Designing a small binder for a DUF538 family protein

The target is a DUF538 family protein from flowering plants (Mesangiospermae), and the sequence used here may be just one domain of it.

Target sequence: MAEKEGAIINKGHEEGLKMAVSLMEEFELPLGLLHLADVIEVGFVKNTGYIWVKQEKNFEHKFKMIGKLVSYDTEMSGYVEKRRIKNLKGVKGRELMLWLPAYEITVDHPLTGNVQIKSLAGITKTFPAEAFAAGQ

The site spans strand residues E95, L98, L100, P101, G122, I123 and K125, and loop residues K89, L96, M97, L120 and A121. The binder is a 66-residue miniprotein that meets it with two helices.

Starting binder: DDEPLRAALKDGREYVKAFNAAKRDPAASPELIQEYRDLGREYRRAFRRLLRRIARRLGVKLPPDQ

Computed backbone of the complex, before any changes:
């Protein structure tokens, strides 16, 4: 795909996970935003900020502090910049009986601030950043 | 432009289906019903914003809110 042109690609779980964590830290994003089980590869295009993650299976994770169920597809992608992920794909949040595709994440401070998540249709929810700390 | 509109229409259909099912469920609490009403308000506001953005780009004036 043209979006992946010029990417640095790390294959395998250990190297892929290391890269994903390193990128989240570089862009000041809470590490718990991404939950990765068995990583196949992670790619990053420095020029555009395009990132993708491939994992073996989709799965669901519940963020305990906020009681929110989130699903992660086998492939996820987006454009990262400092404290922001744009055009996010492959991640959905549960609202009642609905799965809403997350599209944009904005962070005012990764440890002590808020995380705003906007769905593709434009519904916006705000959560404390602590809800997405590593290990949550 | 077309992607957000498609998502809004899909989400809206799923919302209506889910809310109708919850209203028919005798186990649904009043709190659950209220959560659906709150979500519905959020959908209508988001959809109205989307329609206004599209109309502005096309140079068309929308009718007043219902």

All structures and binding outcomes here come from computation, not from experiment. Each step mutates the template, meaning the best design so far, and is compared with it. Mutations are always in the binder, and every residue numbered 89 or higher belongs to the target.

Q: What comes of Y to N at position 36, in helix 2?

A: It is predicted to diminish binding sharply, so the template stays. Y36 rests against the target's L96, whereas the variant has no reliable modelled placement. A short, polar asparagine probably cannot cover that leucine as an aromatic ring does.

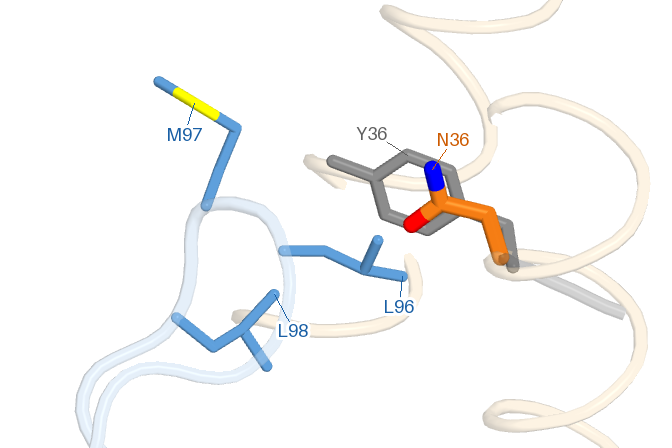
Y to N at position 36, overlaid on the template's pose near target L96, M97 and L98, with the old side chain gray, the new one orange and target residues blue. Each close-up shows one of several predicted models, with close polar atoms joined by dashes; some don't hold up in repeat predictions, and the text doesn't count them.

Q: How about L to F at position 32 with E to W at position 42, both in helix 2?

A: The pair is predicted to be very harmful and is dropped. L32 only grazes L96, while E42 forms a salt bridge with the target's K125. Afterward the binder's position is uncertain. Tryptophan cannot pair with lysine's charge as glutamate does, though added bulk at either position could also matter.

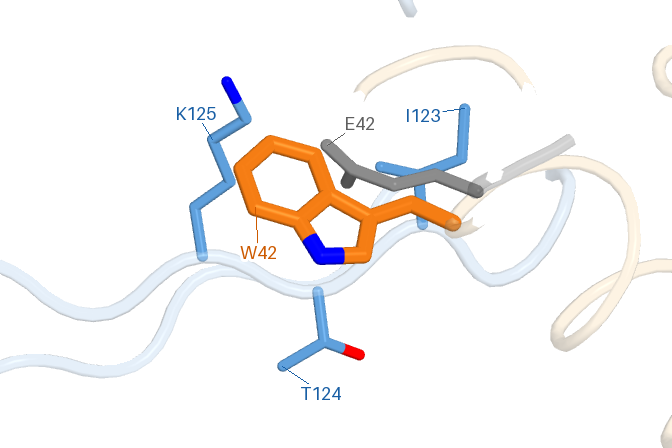
E to W at position 42, with target I123, T124 and K125.

Q: What follows from A to E at position 18, in helix 1, and L to I at position 50, in helix 2?

A: Together they are predicted to boost binding, and both enter the template. A18 hardly reaches M97 and L98, but the longer glutamate lies against both, probably using its methylene groups. I50 brushes A121, where L50 has no consistent contact, and binder Y43 leaves L98. Either mutation could supply the gain.

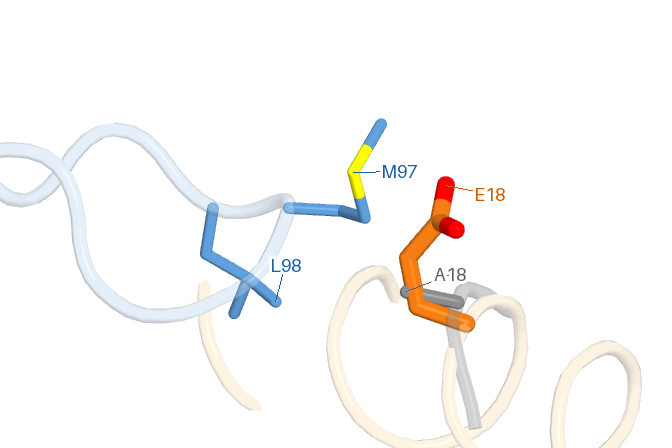
A to E at position 18, with target M97 and L98.

Q: What about E to Y at position 14, in helix 1, with Y to H at position 36?

A: Predicted binding falls steeply, and neither is kept. In the template, E14 touches L98 and Y36 touches L96; the variant finds no dependable fit. This echoes the earlier loss of Y36, but the new ring at position 14 may share the blame.

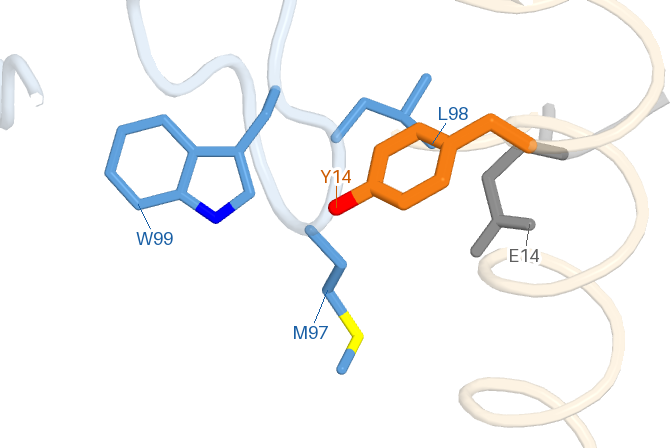
E to Y at position 14, with target M97, L98 and W99.

Q: How does helix 2 take E to L at position 35 and L to G at position 39?

A: These are predicted to be severely harmful, leaving the template unchanged. Both original residues lean on L96, and without them the complex cannot be modelled with confidence. Glycine removes a hydrophobic side chain and tends to destabilize helices, which plausibly outweighs anything leucine offers at 35.

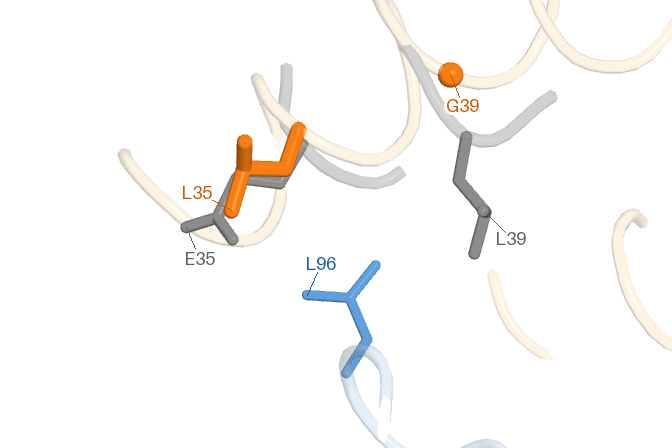
E to L at position 35 and L to G at position 39, overlaid on the template's pose beside target L96.

Q: What do D to L at position 11 and E to A at position 18 do in helix 1?

A: The combination is predicted to make little difference and is not adopted. D11 skims L98, L100, P101 and A121, while leucine settles against all but P101. A18, however, loses M97 and only grazes L98. Elsewhere, binder A8, Y15 and A46 gain contacts as E14, E42 and Y43 lose some. A gain at 11 may cancel a loss at 18.

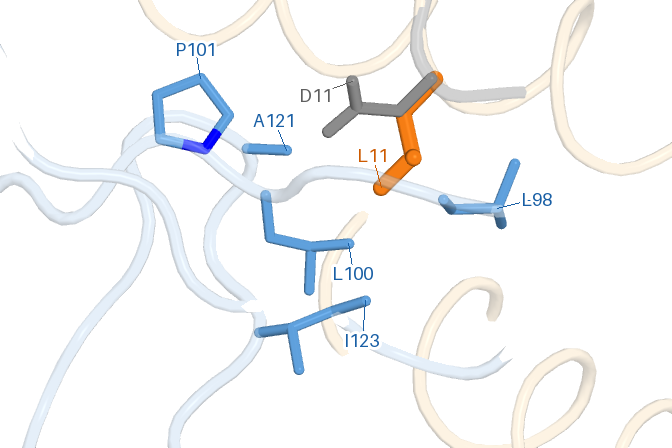
D to L at position 11, with target L98, L100, P101, A121 and I123.

Q: And E to Y at position 35 with A to L at position 46, in helix 2?

A: A large drop in binding is predicted, so the template stands. E35 lies against L96 and A46 against G122, but the variant has no clear docking position. Glycine lets a helix approach the target's backbone closely, so leucine may crowd that spot; the tyrosine could also be responsible.

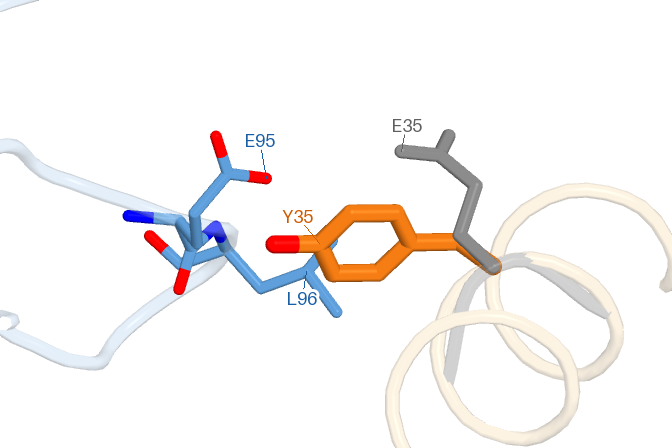
E to Y at position 35, overlaid on the template's pose near target E95 and L96.

Q: What if A to P at position 7, in helix 1, accompanies E to Y at position 35?

A: This is predicted to be strongly harmful and is discarded. A7 sits against L120 and A121, and E35 against L96; the variant cannot be placed reliably. Proline may distort the helix, though Y35 appears in both this pair and the last and remains a suspect.

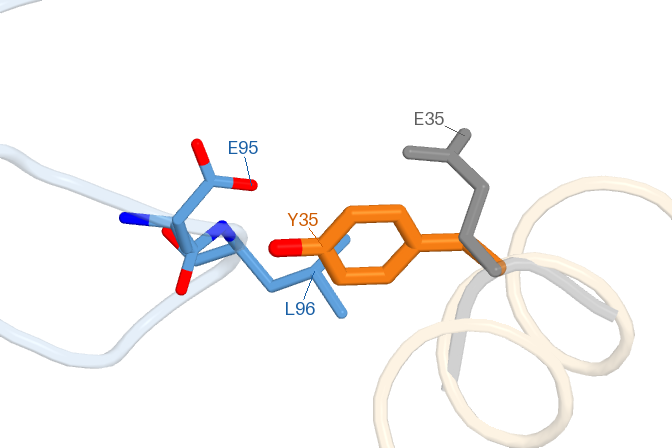
E to Y at position 35, overlaid on the template's pose beside target E95 and L96.

Q: What results from D to L at position 11 with L to F at position 39?

A: The pair is predicted to be helpful and becomes part of the template. L11 again replaces aspartate's glancing contacts with firmer ones to L98, L100 and A121. Where L39 meets only L96, phenylalanine spreads across E95, L96, L98, L100 and I123. Binder A8, Y15 and A46 gain contacts, while E14 and Y43 lose some. Fuller cover of this hydrophobic patch is the likely reason, though neither mutation is tested alone.

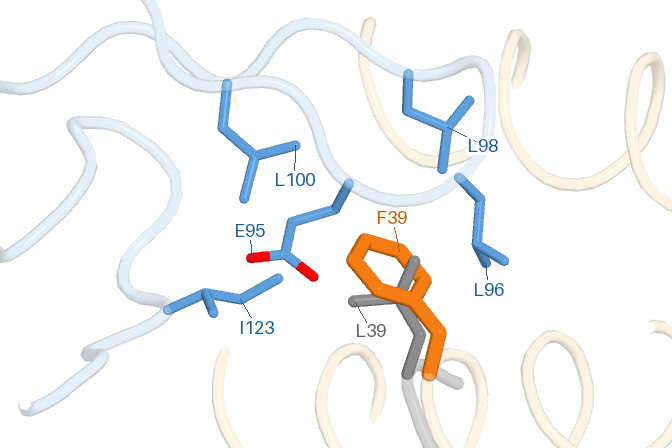
L to F at position 39, with target E95, L96, L98, L100 and I123.

Q: What is the effect of E to L at position 3, early in helix 1?

A: It is predicted to be harmless but no improvement, so E3 stays. Glutamate rests on L120, whereas leucine only brushes it. Extra hydrophobicity seems to earn nothing at this edge of the site.

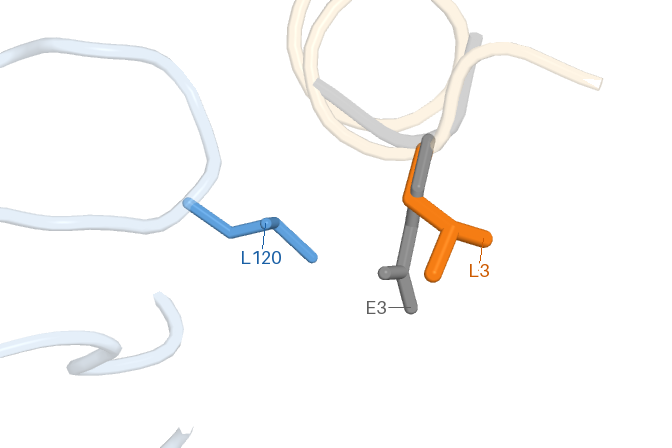
E to L at position 3, with target L120.

Q: How do L to V at position 11 and E to I at position 18 fare?

A: They are predicted to diminish binding and are set aside. Valine keeps L100 and A121 but loses L98, while isoleucine retains glutamate's contacts with M97 and L98. Binder P4 gains L120 and A7 loses A121. Valine's shorter reach may matter, as may the modest helix preference of both beta-branched residues.

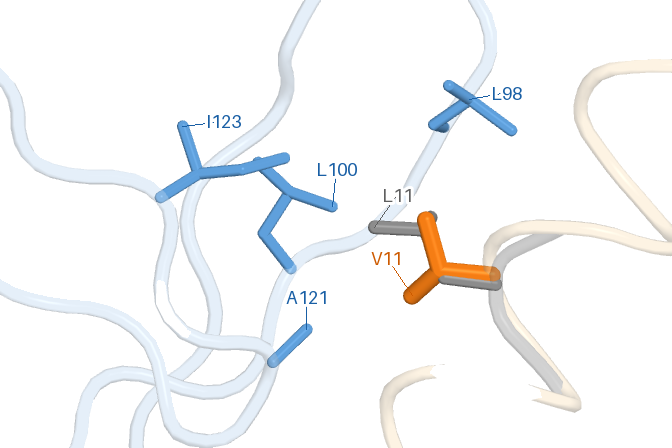
L to V at position 11, with target L98, L100, A121 and I123.

Q: What about L to P at position 11 alone?

A: Binding is predicted to suffer greatly, and L11 stays. Its contacts with L98, L100 and A121 give way to an uncertain complex. Proline lacks both leucine's reach and the backbone NH needed for helical hydrogen bonding, so it probably disturbs packing and helix together.

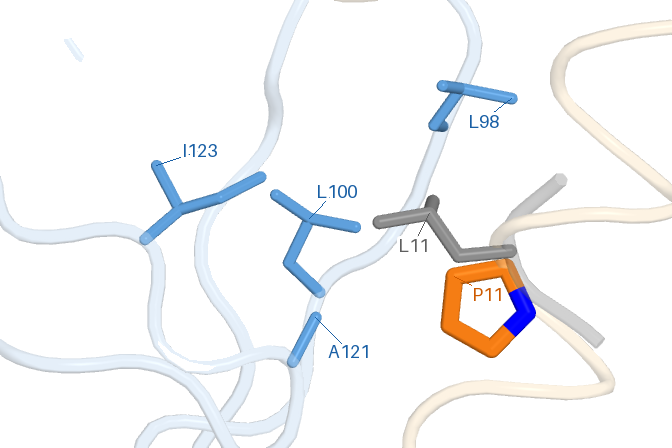
L to P at position 11, with target L98, L100, A121 and I123.

Q: What happens with R to H at position 49, in helix 2?

A: Predicted binding is essentially unchanged, and the template keeps arginine. R49 hydrogen-bonds to the backbone of G122, while histidine makes no lasting contact, and binder L11 also slips off A121. That hydrogen bond appears dispensable.

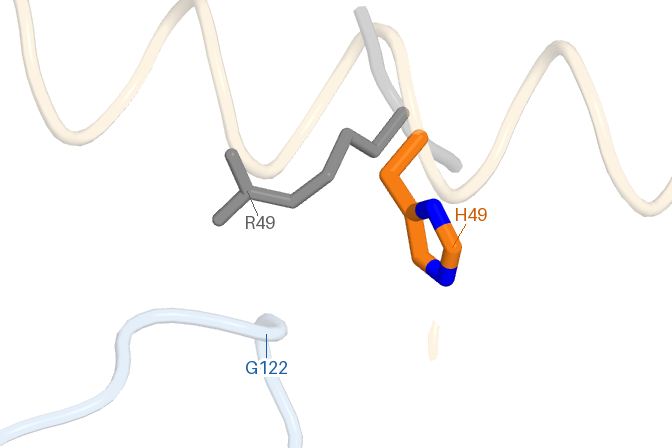
R to H at position 49, with target G122.

Q: How about E to I at position 35 with Y to H at position 43, in helix 2?

A: These are predicted to be harmful and are not kept. Isoleucine meets L96 as glutamate does, and histidine, like tyrosine, only grazes I123, so the local contacts explain little. In helix 1, however, Y15 and E18 both lose L98, suggesting a shift in how the binder sits.

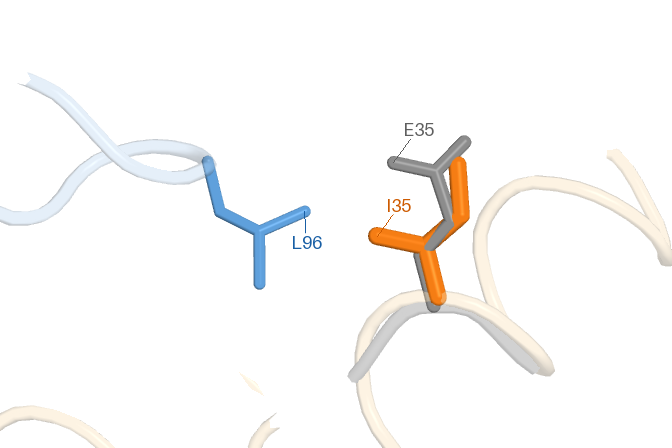
E to I at position 35, with target L96.

Q: What comes of L to Y at position 11 with E to D at position 35?

A: The pair is predicted to diminish binding substantially, so the template holds. Tyrosine keeps L100 and reaches P101 but gives up L98 and A121, and the shorter aspartate scarcely meets L96. Binder Y15 and E18 lose L98, and A7 loses A121. The bulky ring may push helix 1 away while aspartate loosens helix 2.

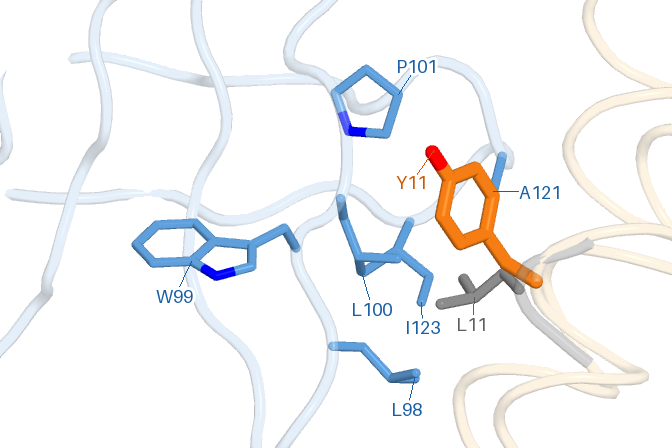
L to Y at position 11, with target L98, W99, L100, P101, A121 and I123.

Q: What does A to N at position 7 do?

A: It is predicted to boost binding and joins the template. Asparagine keeps alanine's contact with L120 and trades A121 for P101. Binder P4 now meets L120 and I50 meets A121, while L11 loses A121 and E42 loses I123. The somewhat longer side chain may seat the binder better between P101 and L120.

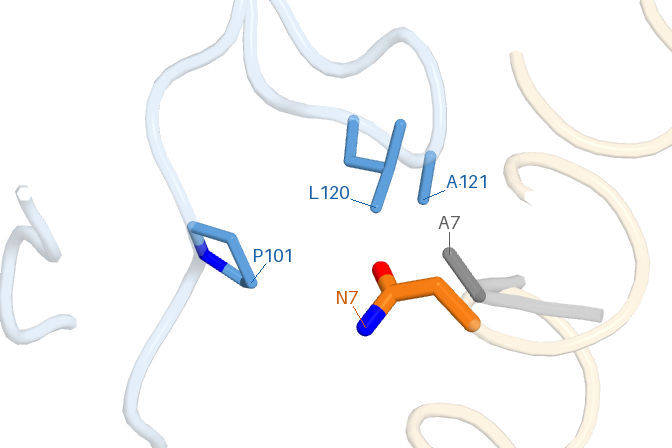
A to N at position 7, with target P101, L120 and A121.

Q: What follows from L to K at position 11 and F to N at position 39?

A: A major loss of binding is predicted, and both are rejected. L11 covers L98 and L100, and F39 spans those along with E95, L96 and I123. The variant has no trustworthy placement, probably because charged and polar groups are costly to bury against this greasy surface.

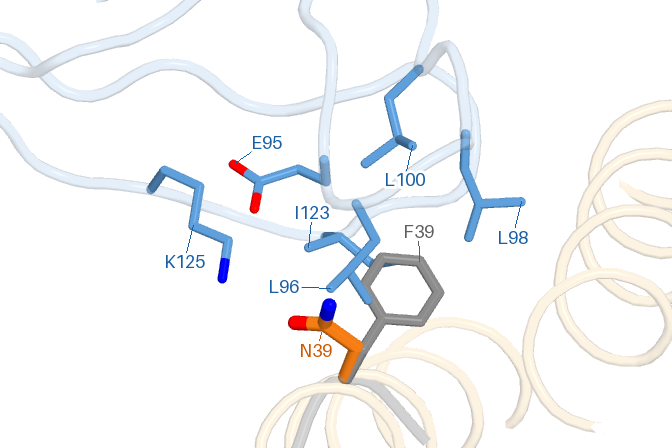
F to N at position 39, overlaid on the template's pose near target E95, L96, L98, L100, I123 and K125.

Q: And E to Q at position 3 with Y to L at position 43?

A: The pair is predicted to be roughly neutral, so the template is retained. Glutamine keeps L120 but loses the salt bridge that E3 makes with K89 in this template. Leucine, like tyrosine, just skims I123. Binder L11, Y15 and E18 all lose L98, and the contacts do not explain why this costs so little.

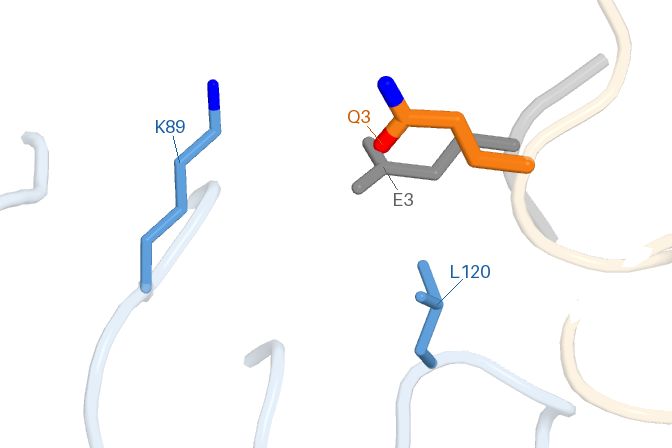
E to Q at position 3, with target K89 and L120.

Q: What about E to K at position 18 with E to H at position 42?

A: This is predicted to be highly harmful and is not carried forward. E18 lies along M97 and L98, and E42 pairs with K125; the variant's docking is unresolved. As with tryptophan at 42, losing the salt bridge is a plausible cause, but the charge reversal at 18 may contribute.

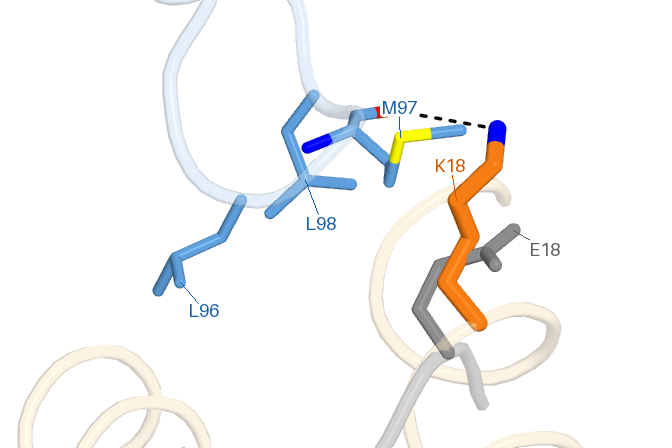
E to K at position 18, with target L96, M97 and L98.

The best design carries A to N at position 7, D to L at position 11, A to E at position 18, L to F at position 39 and L to I at position 50. It is predicted to bind far better than the start, with a confidently modelled interface.

Final binder: DDEPLRNALKLGREYVKEFNAAKRDPAASPELIQEYRDFGREYRRAFRRILRRIARRLGVKLPPDQ

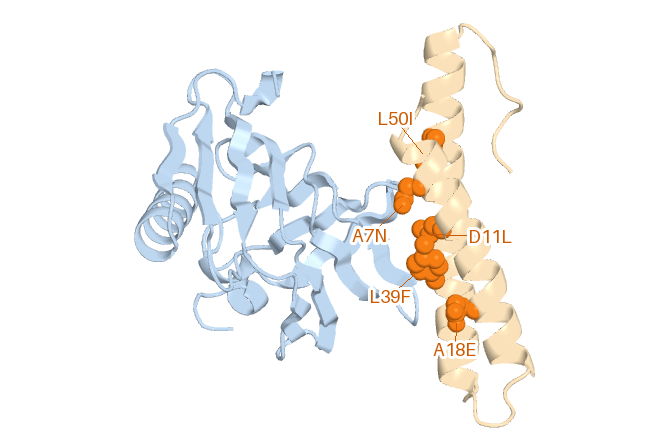
The final complex, with the target pale blue, the binder pale orange and side chains that differ from the start as orange spheres.

For this target, the predictions favor hydrophobic cover of L96, L98, L100 and I123, supplied by leucine at binder position 11, phenylalanine at 39 and tyrosines at 15 and 36. Around that core they favor asparagine at 7 against P101 and L120, glutamate at 18 along M97 and L98, at 35 beside L96 and at 42 opposite K125, a small residue at 46 against G122, and isoleucine at 50 by A121. Several of these preferences rest on paired mutations and are tentative. Positions 3 and 49 appear more forgiving.

The predictions argue against proline in the contacting stretch of helix 1, against replacing Y36 with a smaller polar residue, and, less certainly, against charged or polar side chains at 11 and 39, glycine at 39, bulk at 35 or 46, and loss of the acid at 42.